Biochemist: This site mixes exposed hydrophobic side chains with charged groups and loop backbone, so a binder must cover the greasy parts without stranding the polar ones. The target is a type II toxin-antitoxin RelE/ParE family toxin from Treponema sp.

Target: MPNTIHYSPEALADMDDTYDYIRFELQNPIAAKNTIDGIRNAIQDLKTLDNIGVKVFLPNGLETAYRFIHFKKYLIFYRQIEHDVFIDRIMHESRDYIRILFGDVIK

Starting 85-residue minibinder: SRKEEMEKLLKKVKELVKEYEKKTGKKVNVSDQTLQLFVLEYFQLSAQFSDLKSILAVARSIPSFQKLPKEVQNKILEYIKKELQ

The predicted pose of the binder on its target:
């Protein structure tokens, strides 16, 4: 059976913010559309491919439940529990994703 | 509160690890940070579900939980099950 994809409210906002940045700040409506379409298409791979992408580790080496896949310079962070895939965040690779995913520091 | 629930589970997990070490004479090679990560991710993910089967599956899916001896894993799952019933 294919996996079920769930988008968090934050991931949906991330996609909107990504579109708006490319479309309006970079003045590139074609790239904005292509980027969002590419991200959506990359996420579709998670319907049929389990646990693909790169594992996320804390700076101290601890493995987290997160993985990410790429589209261009964008990282798509997800967690998978059995046949449910939760798209948690989507952001440019240059961002501090550990802080965004976990807050400032896990004690 | 959520913070109190997290602290309660963390305390129980540490207790179960210590009981296992005393009973078996074996040392569990996991840090406090590993246990804290488990508890954090457990509460983040379990919030997506309301049924017991899914909530237990959440715990089983977390890499920091999977590092624990199976006996400890099973006792944590039984504790979670009792707390939700």

Structural biologist: All structures and binding effects here come from prediction, not laboratory measurement. The binder's second helix lies across the site, with its third and fourth helices alongside. Edits always refer to the binder, and each round is compared with the working design, the best so far.

Biochemist: Should P63E bind worse than the starting design?

Structural biologist: Yes, far worse by prediction. Pro63, in the binder's fourth helix, rests against the target's Glu63, Thr64 and Ala65. Glutamate yields no reliable complex, perhaps because this loop suits a compact, rigid ring. Proline stays.

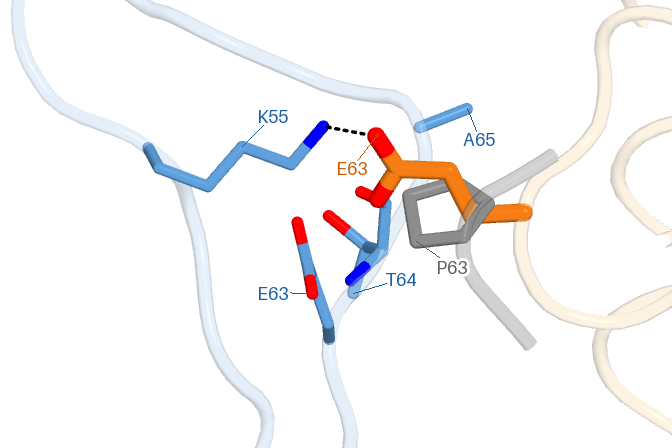
P63E near target Lys55, Glu63, Thr64 and Ala65, with the old side chain gray, the new orange and target residues blue. The close-ups each come from a single predicted structure, whose polar contacts are dashed; the text goes by what most predictions agree on, which may be fewer bonds.

Biochemist: Which way does binding move with Q44K and L45K, on the second helix?

Structural biologist: Sharply downward, most likely. Gln44 hydrogen-bonds to target Arg79, while Leu45 lies against Arg79 and Ile81. The variant has no dependable placement. Charge replacing the hydrophobic leucine could be costly, but the edits are inseparable here. Both are dropped.

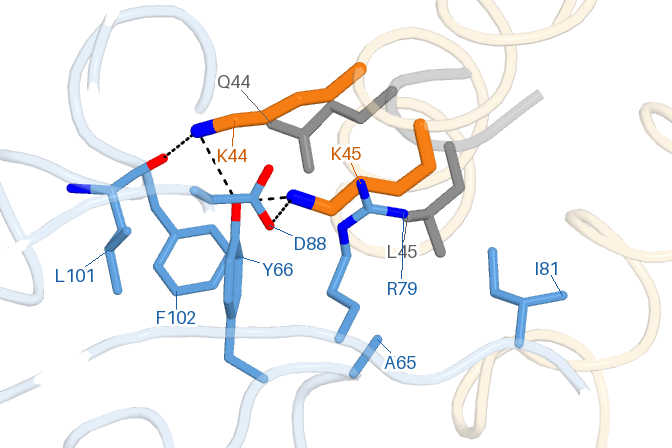
Q44K and L45K near target Tyr66, Arg79 and Ile81.

Biochemist: Does P63N bind more tightly or more loosely?

Structural biologist: Much more loosely, the model predicts, with no trustworthy pose. Asparagine is neutral, so charge alone seems unable to explain the glutamate result. Proline's fit against the target loop probably matters, and we retain it.

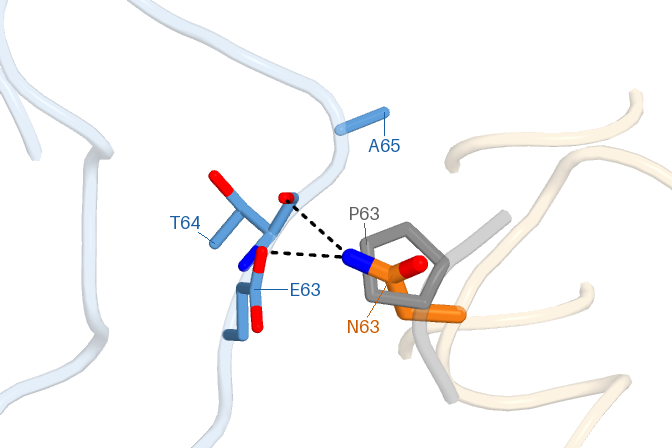
P63N beside target Glu63, Thr64 and Ala65.

Biochemist: How do L40F and V58A change engagement?

Structural biologist: They strengthen predicted engagement. Leu40, on the second helix, meets target Phe102 and Ile106; phenylalanine meets Phe102 and Val105, while binder Leu37 picks up Ile106. On the third helix, Val58 sits against target Ile81, which alanine only grazes. An aromatic ring plausibly suits the hydrophobic patch, though the credit is shared. Both join the working design.

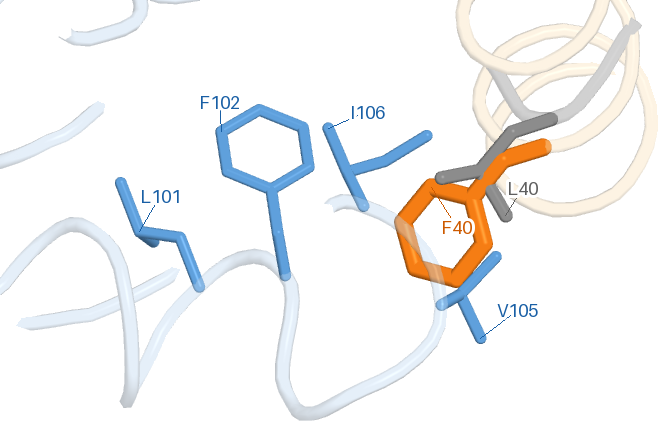
L40F among target Leu101, Phe102, Val105 and Ile106.

Biochemist: Is the variant with Q36K and Q44K worse at binding?

Structural biologist: No, it is predicted to be better. Gln44 by now only brushes target Tyr66, Arg79 and Leu101, whereas lysine hydrogen-bonds to Tyr66. Position 36, also on the second helix, merely trades a glancing touch on target Ile106 for one on Val105. The new bond is the likelier explanation, and this makes L45K the suspect in the earlier pair. Both edits carry forward.

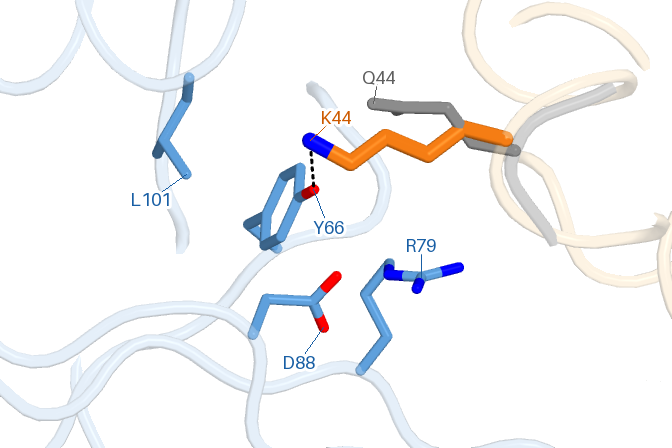
Q44K near target Tyr66, Arg79, Asp88 and Leu101.

Biochemist: What is the expected outcome of K36F with E41T?

Structural biologist: Probably greatly diminished binding, and no reliable pose. Lys36 is peripheral, but Glu41, midway along the second helix, lies against target Thr64, Ala65 and Phe102 and hydrogen-bonds to Ala65's backbone. Threonine may be too short to do both jobs. Neither edit stays.

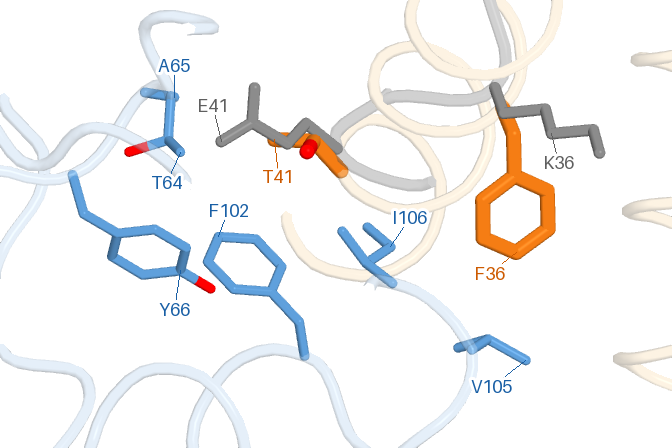
K36F and E41T near target Thr64, Ala65, Phe102 and Val105.

Biochemist: Should K44I with P63D bind worse?

Structural biologist: Yes, it should be far worse, and the model cannot place it convincingly. Isoleucine cannot make lysine's hydrogen bond to target Tyr66, and aspartate removes the proline from beside the target loop. Given the single proline edits, that loss could suffice. We discard both.

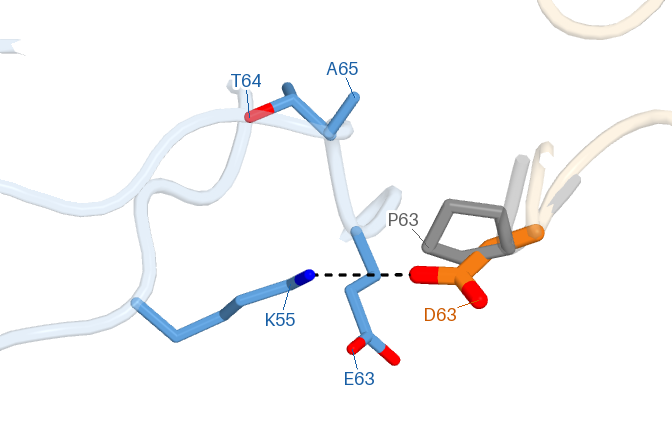
P63D near target Lys55, Glu63, Thr64 and Ala65.

Biochemist: Where does binding go with F40M and S61M?

Structural biologist: Downward, most likely. Met40 keeps the ring's target partners, Phe102 and Val105, and Met61, on the third helix, settles against target Ile81, which serine scarcely reaches. Binder Gln33 gains target Leu58 and binder Lys67 gains target Leu62. However, binder Leu37 loses Leu58 and Glu41 loses Phe102, so peripheral gains may not repay central losses. The working design stands.

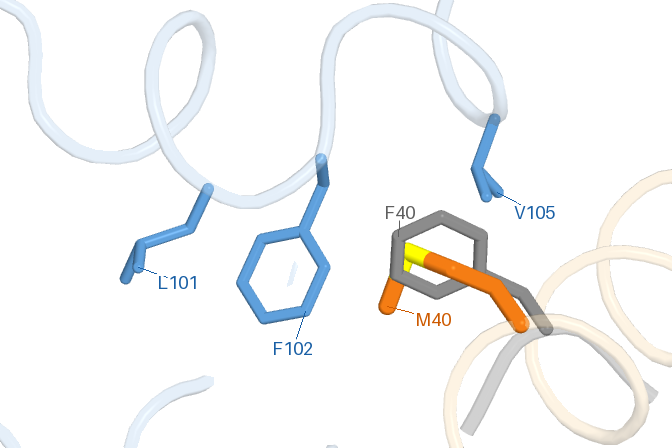
F40M beside target Leu101, Phe102 and Val105.

Biochemist: Is F49V tighter or looser?

Structural biologist: Neither; it is predicted to bind about as well. Phe49, in a binder loop, covers target Ile81 and Phe86. Valine keeps only Phe86, suggesting that a smaller hydrophobic group suffices at this edge. With no gain, phenylalanine stays.

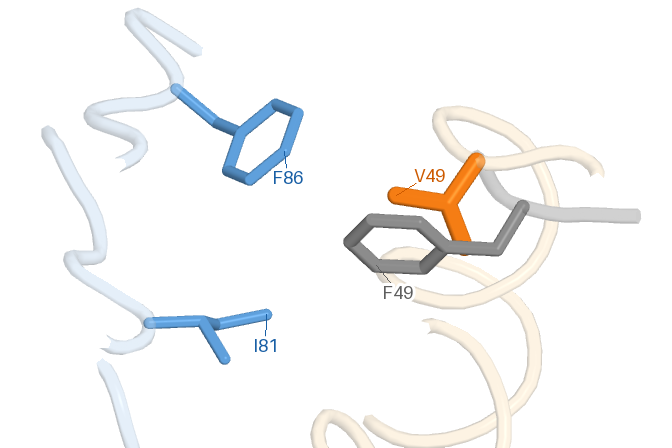
F49V beside target Ile81 and Phe86.

Biochemist: What do K44R and L45I do to engagement?

Structural biologist: They leave modelled engagement about unchanged. Arginine preserves the hydrogen bond to target Tyr66 and adds one to Leu101's backbone. Isoleucine retains target Arg79 but gives up Ile81. The effects may cancel, or both may be small. Neither is adopted.

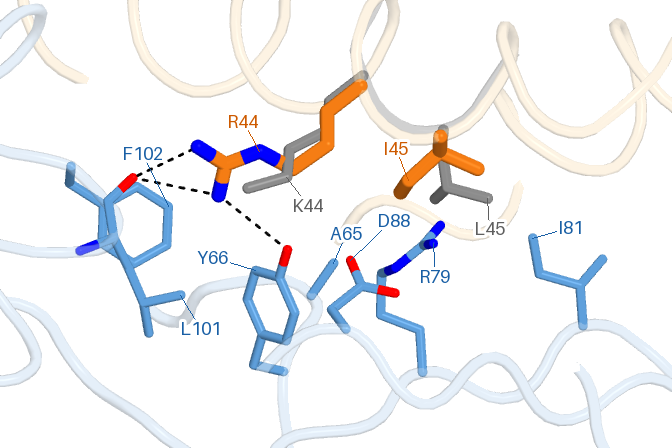
K44R and L45I near target Tyr66, Arg79, Ile81 and Leu101.

Biochemist: Is F40I with E41I worse at binding?

Structural biologist: Yes, far worse in the prediction, with no credible complex. Both original residues touch target Phe102. Isoleucine offers neither the flat ring at 40 nor a side-chain partner for target Ala65's backbone at 41, so hydrophobicity alone seems insufficient. Both are set aside.

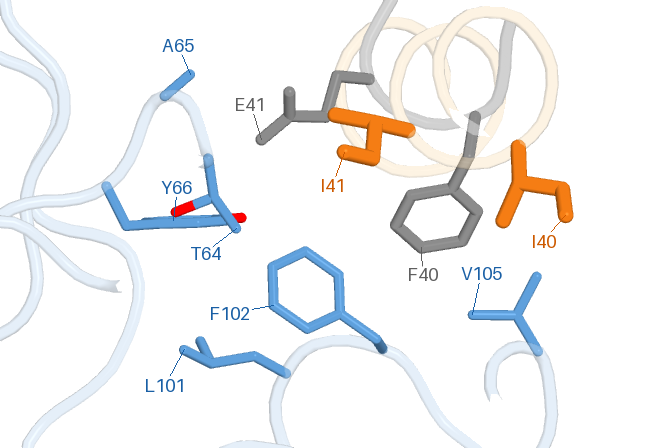
F40I and E41I near target Thr64, Ala65, Phe102 and Val105.

Biochemist: What should we expect from F40E with E41Q?

Structural biologist: Probably much weaker binding, without a settled pose. Glutamate at 40 would bring charge to the target's hydrophobic Phe102 and Val105. Glutamine resembles the original Glu41 in shape but alters its hydrogen bonding, and this pair cannot show whether it is tolerated alone. We keep neither.

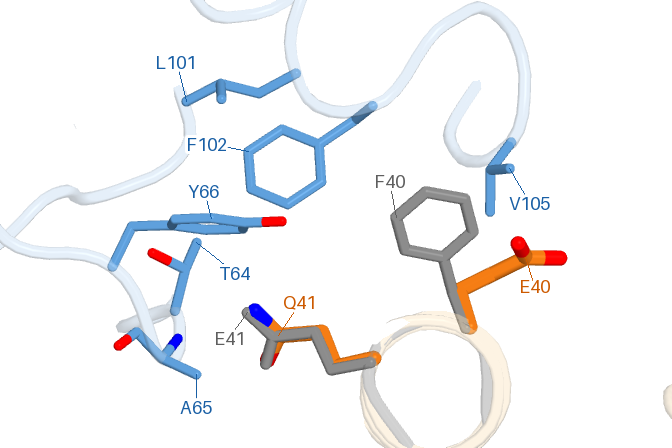
F40E and E41Q near target Ala65, Phe102 and Val105.

Biochemist: Should Q33W with A57K bind worse?

Structural biologist: Yes, it is predicted to. Gln33, early in the second helix, hydrogen-bonds to target Asn60; tryptophan leans on Ile106 instead. Ala57, on the third helix, skims target Ile81 and Glu82, while lysine forms a salt bridge with Glu82. Exposed salt bridges often contribute little, so this one may not offset the lost hydrogen bond. Both are dropped.

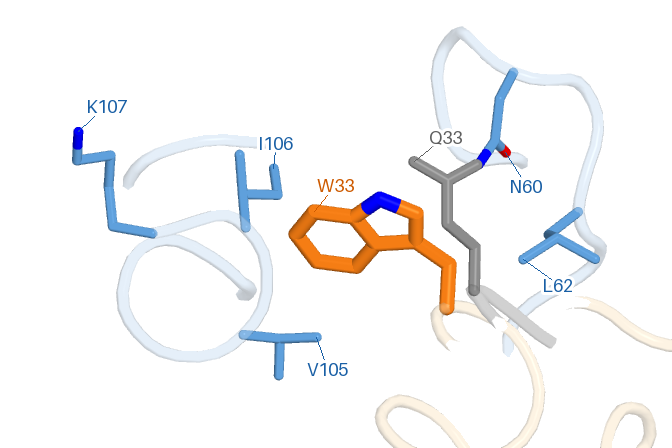
Q33W near target Asn60, Leu62 and Ile106.

Biochemist: Which direction does binding take with L45F?

Structural biologist: Upward, most likely. Leucine contacts target Arg79 and Ile81, whereas phenylalanine reaches Ala65, Tyr66 and Arg79. Its broad face plausibly fits better between the tyrosine and the arginine. As a lone edit it earns the credit, and it enters the working design.

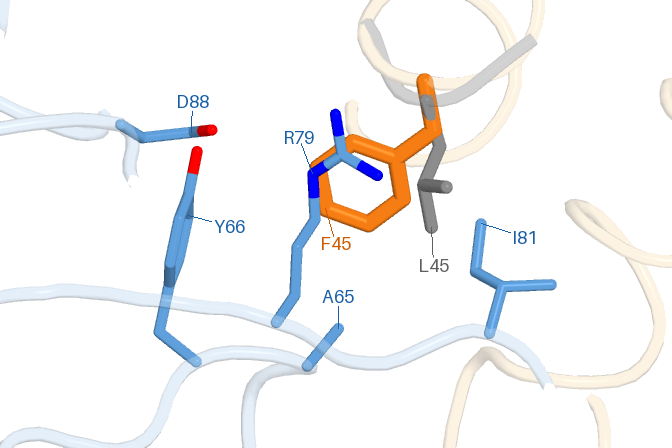
L45F among target Ala65, Tyr66, Arg79 and Ile81.

Biochemist: Do E41H and K44R make binding tighter or looser?

Structural biologist: Far looser, by prediction. Histidine keeps the backbone bond to target Ala65 and the Phe102 contact, but swaps Thr64 for Tyr66. Lys44 now bonds to both target Tyr66 and Leu101's backbone; arginine keeps only Tyr66. Binder Leu37 also loses target Leu58, and Phe49 loses Ile81. Since arginine seemed tolerable earlier, I suspect histidine, whose backbone bond evidently does not rescue the pair. Neither stays.

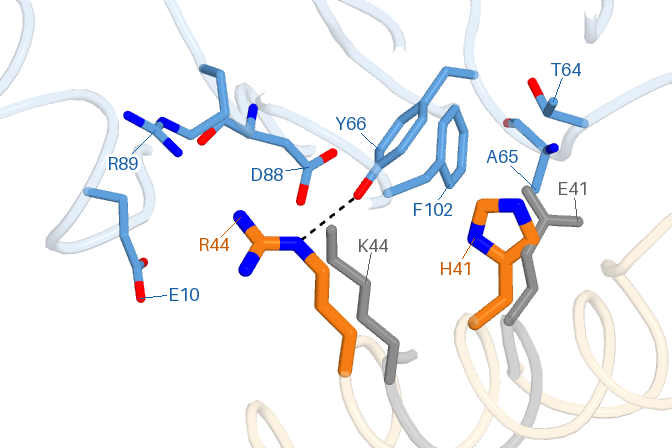
E41H and K44R near target Thr64, Ala65, Tyr66 and Phe102.

Biochemist: How does engagement respond to K44L with A58W?

Structural biologist: It weakens greatly in the model. Leucine forfeits lysine's hydrogen bonds and hardly reaches target Tyr66. Tryptophan goes from alanine's slight touch on target Ile81 to covering Ala65, Arg79 and Ile81, while binder Phe45 trades Ala65 for Asp88. The bulky ring may be crowding Phe45 out of place. We discard both.

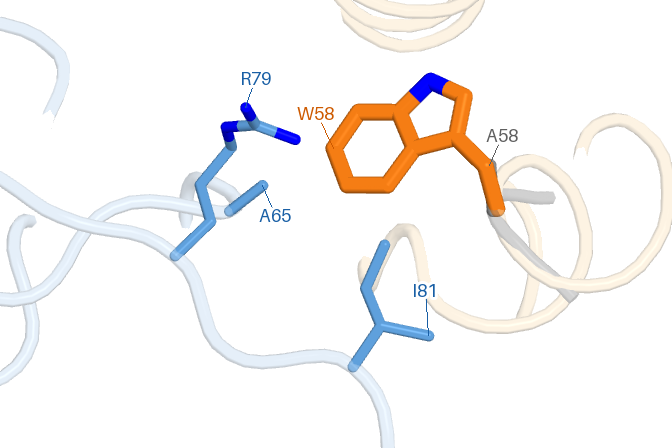
A58W against target Ala65, Arg79 and Ile81.

Biochemist: Is E41Y with F45M worse at binding?

Structural biologist: Yes, predicted to be far worse, with no convincing placement. Tyrosine may be too bulky for glutamate's spot by target Thr64 and Ala65, and methionine removes the ring from Tyr66 and Arg79. Either could contribute, and the working design stands.

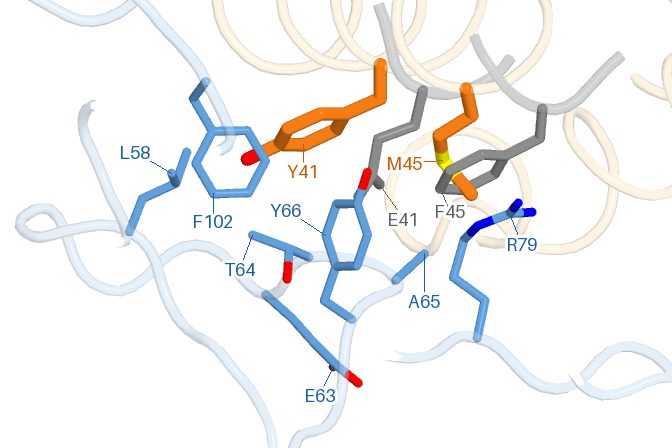
E41Y and F45M near target Thr64, Ala65, Tyr66 and Arg79.

Biochemist: What is the likely outcome of L37K with S64V?

Structural biologist: Probably a large loss of binding, and no dependable pose. Leu37, on the second helix, nestles among target Leu58, Leu62, Thr64 and Phe102, a poor setting for a charge. Ser64, on the fourth helix, only skims target Glu63, so lysine is the likelier cause. Both are dropped.

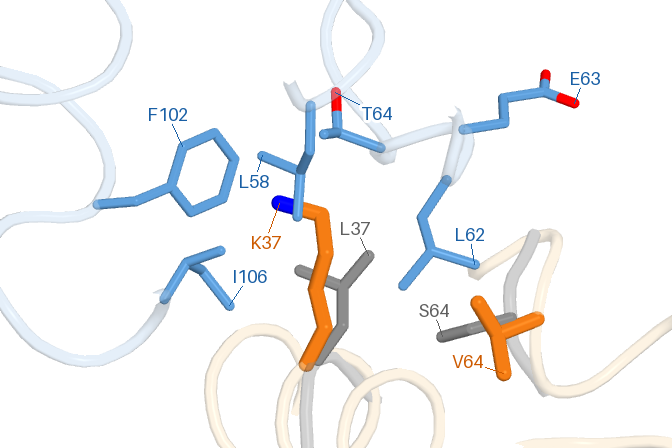
L37K and S64V, laid onto the earlier design's pose, near target Leu58, Leu62, Glu63 and Thr64.

Biochemist: Should L37F with E41F bind worse?

Structural biologist: Yes, far worse is the prediction, again without a reliable complex. Leu37 and Glu41 both fit against target Thr64 and Phe102. Rings a helical turn apart may overfill that space, and phenylalanine cannot hydrogen-bond to Ala65's backbone. Neither is kept.

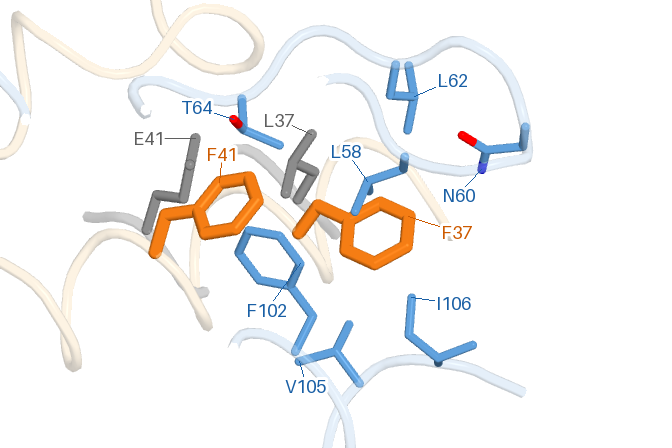
L37F and E41F near target Leu58, Leu62, Thr64 and Phe102.

Biochemist: Which design is best overall?

Structural biologist: The one carrying Q36K, L40F, Q44K, L45F and V58A. It is predicted to bind far better than the start, with a confidently modelled interface.

Final design: SRKEEMEKLLKKVKELVKEYEKKTGKKVNVSDQTLKLFVFEYFKFSAQFSDLKSILAAARSIPSFQKLPKEVQNKILEYIKKELQ

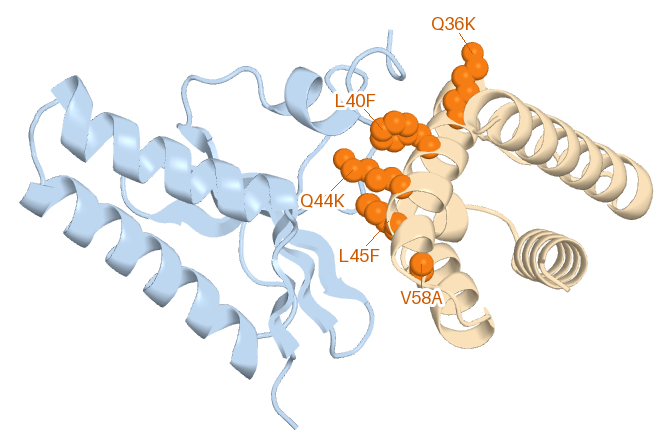
The final complex, with the target pale blue, the binder pale orange and side chains differing from the start as orange spheres.

Biochemist: So what does this target want from a binder?

Structural biologist: The predictions favor a second helix combining fitted hydrophobic groups with well-placed hydrogen bonds. Binder Leu37 fills the patch around target Leu58 and Leu62, Phe40 covers Phe102 and Val105, and Phe45 lies against Ala65, Tyr66 and Arg79. Glu41 bonds to Ala65's backbone, and position 44 suits a long donor, lysine or perhaps arginine, reaching Tyr66 and Leu101. At the edges, binder Gln33 bonds to target Asn60, Gln48 bonds to Arg79, and a hydrophobic residue at 49 covers Phe86. The fourth helix needs Pro63 against the target loop.

The predictions discourage polar replacements for that proline, charge at 37, 40 or 45, bulk at 58, and replacing Glu41, although only the proline case rests on single edits. Extra contacts seem of little use when they disturb this central fit.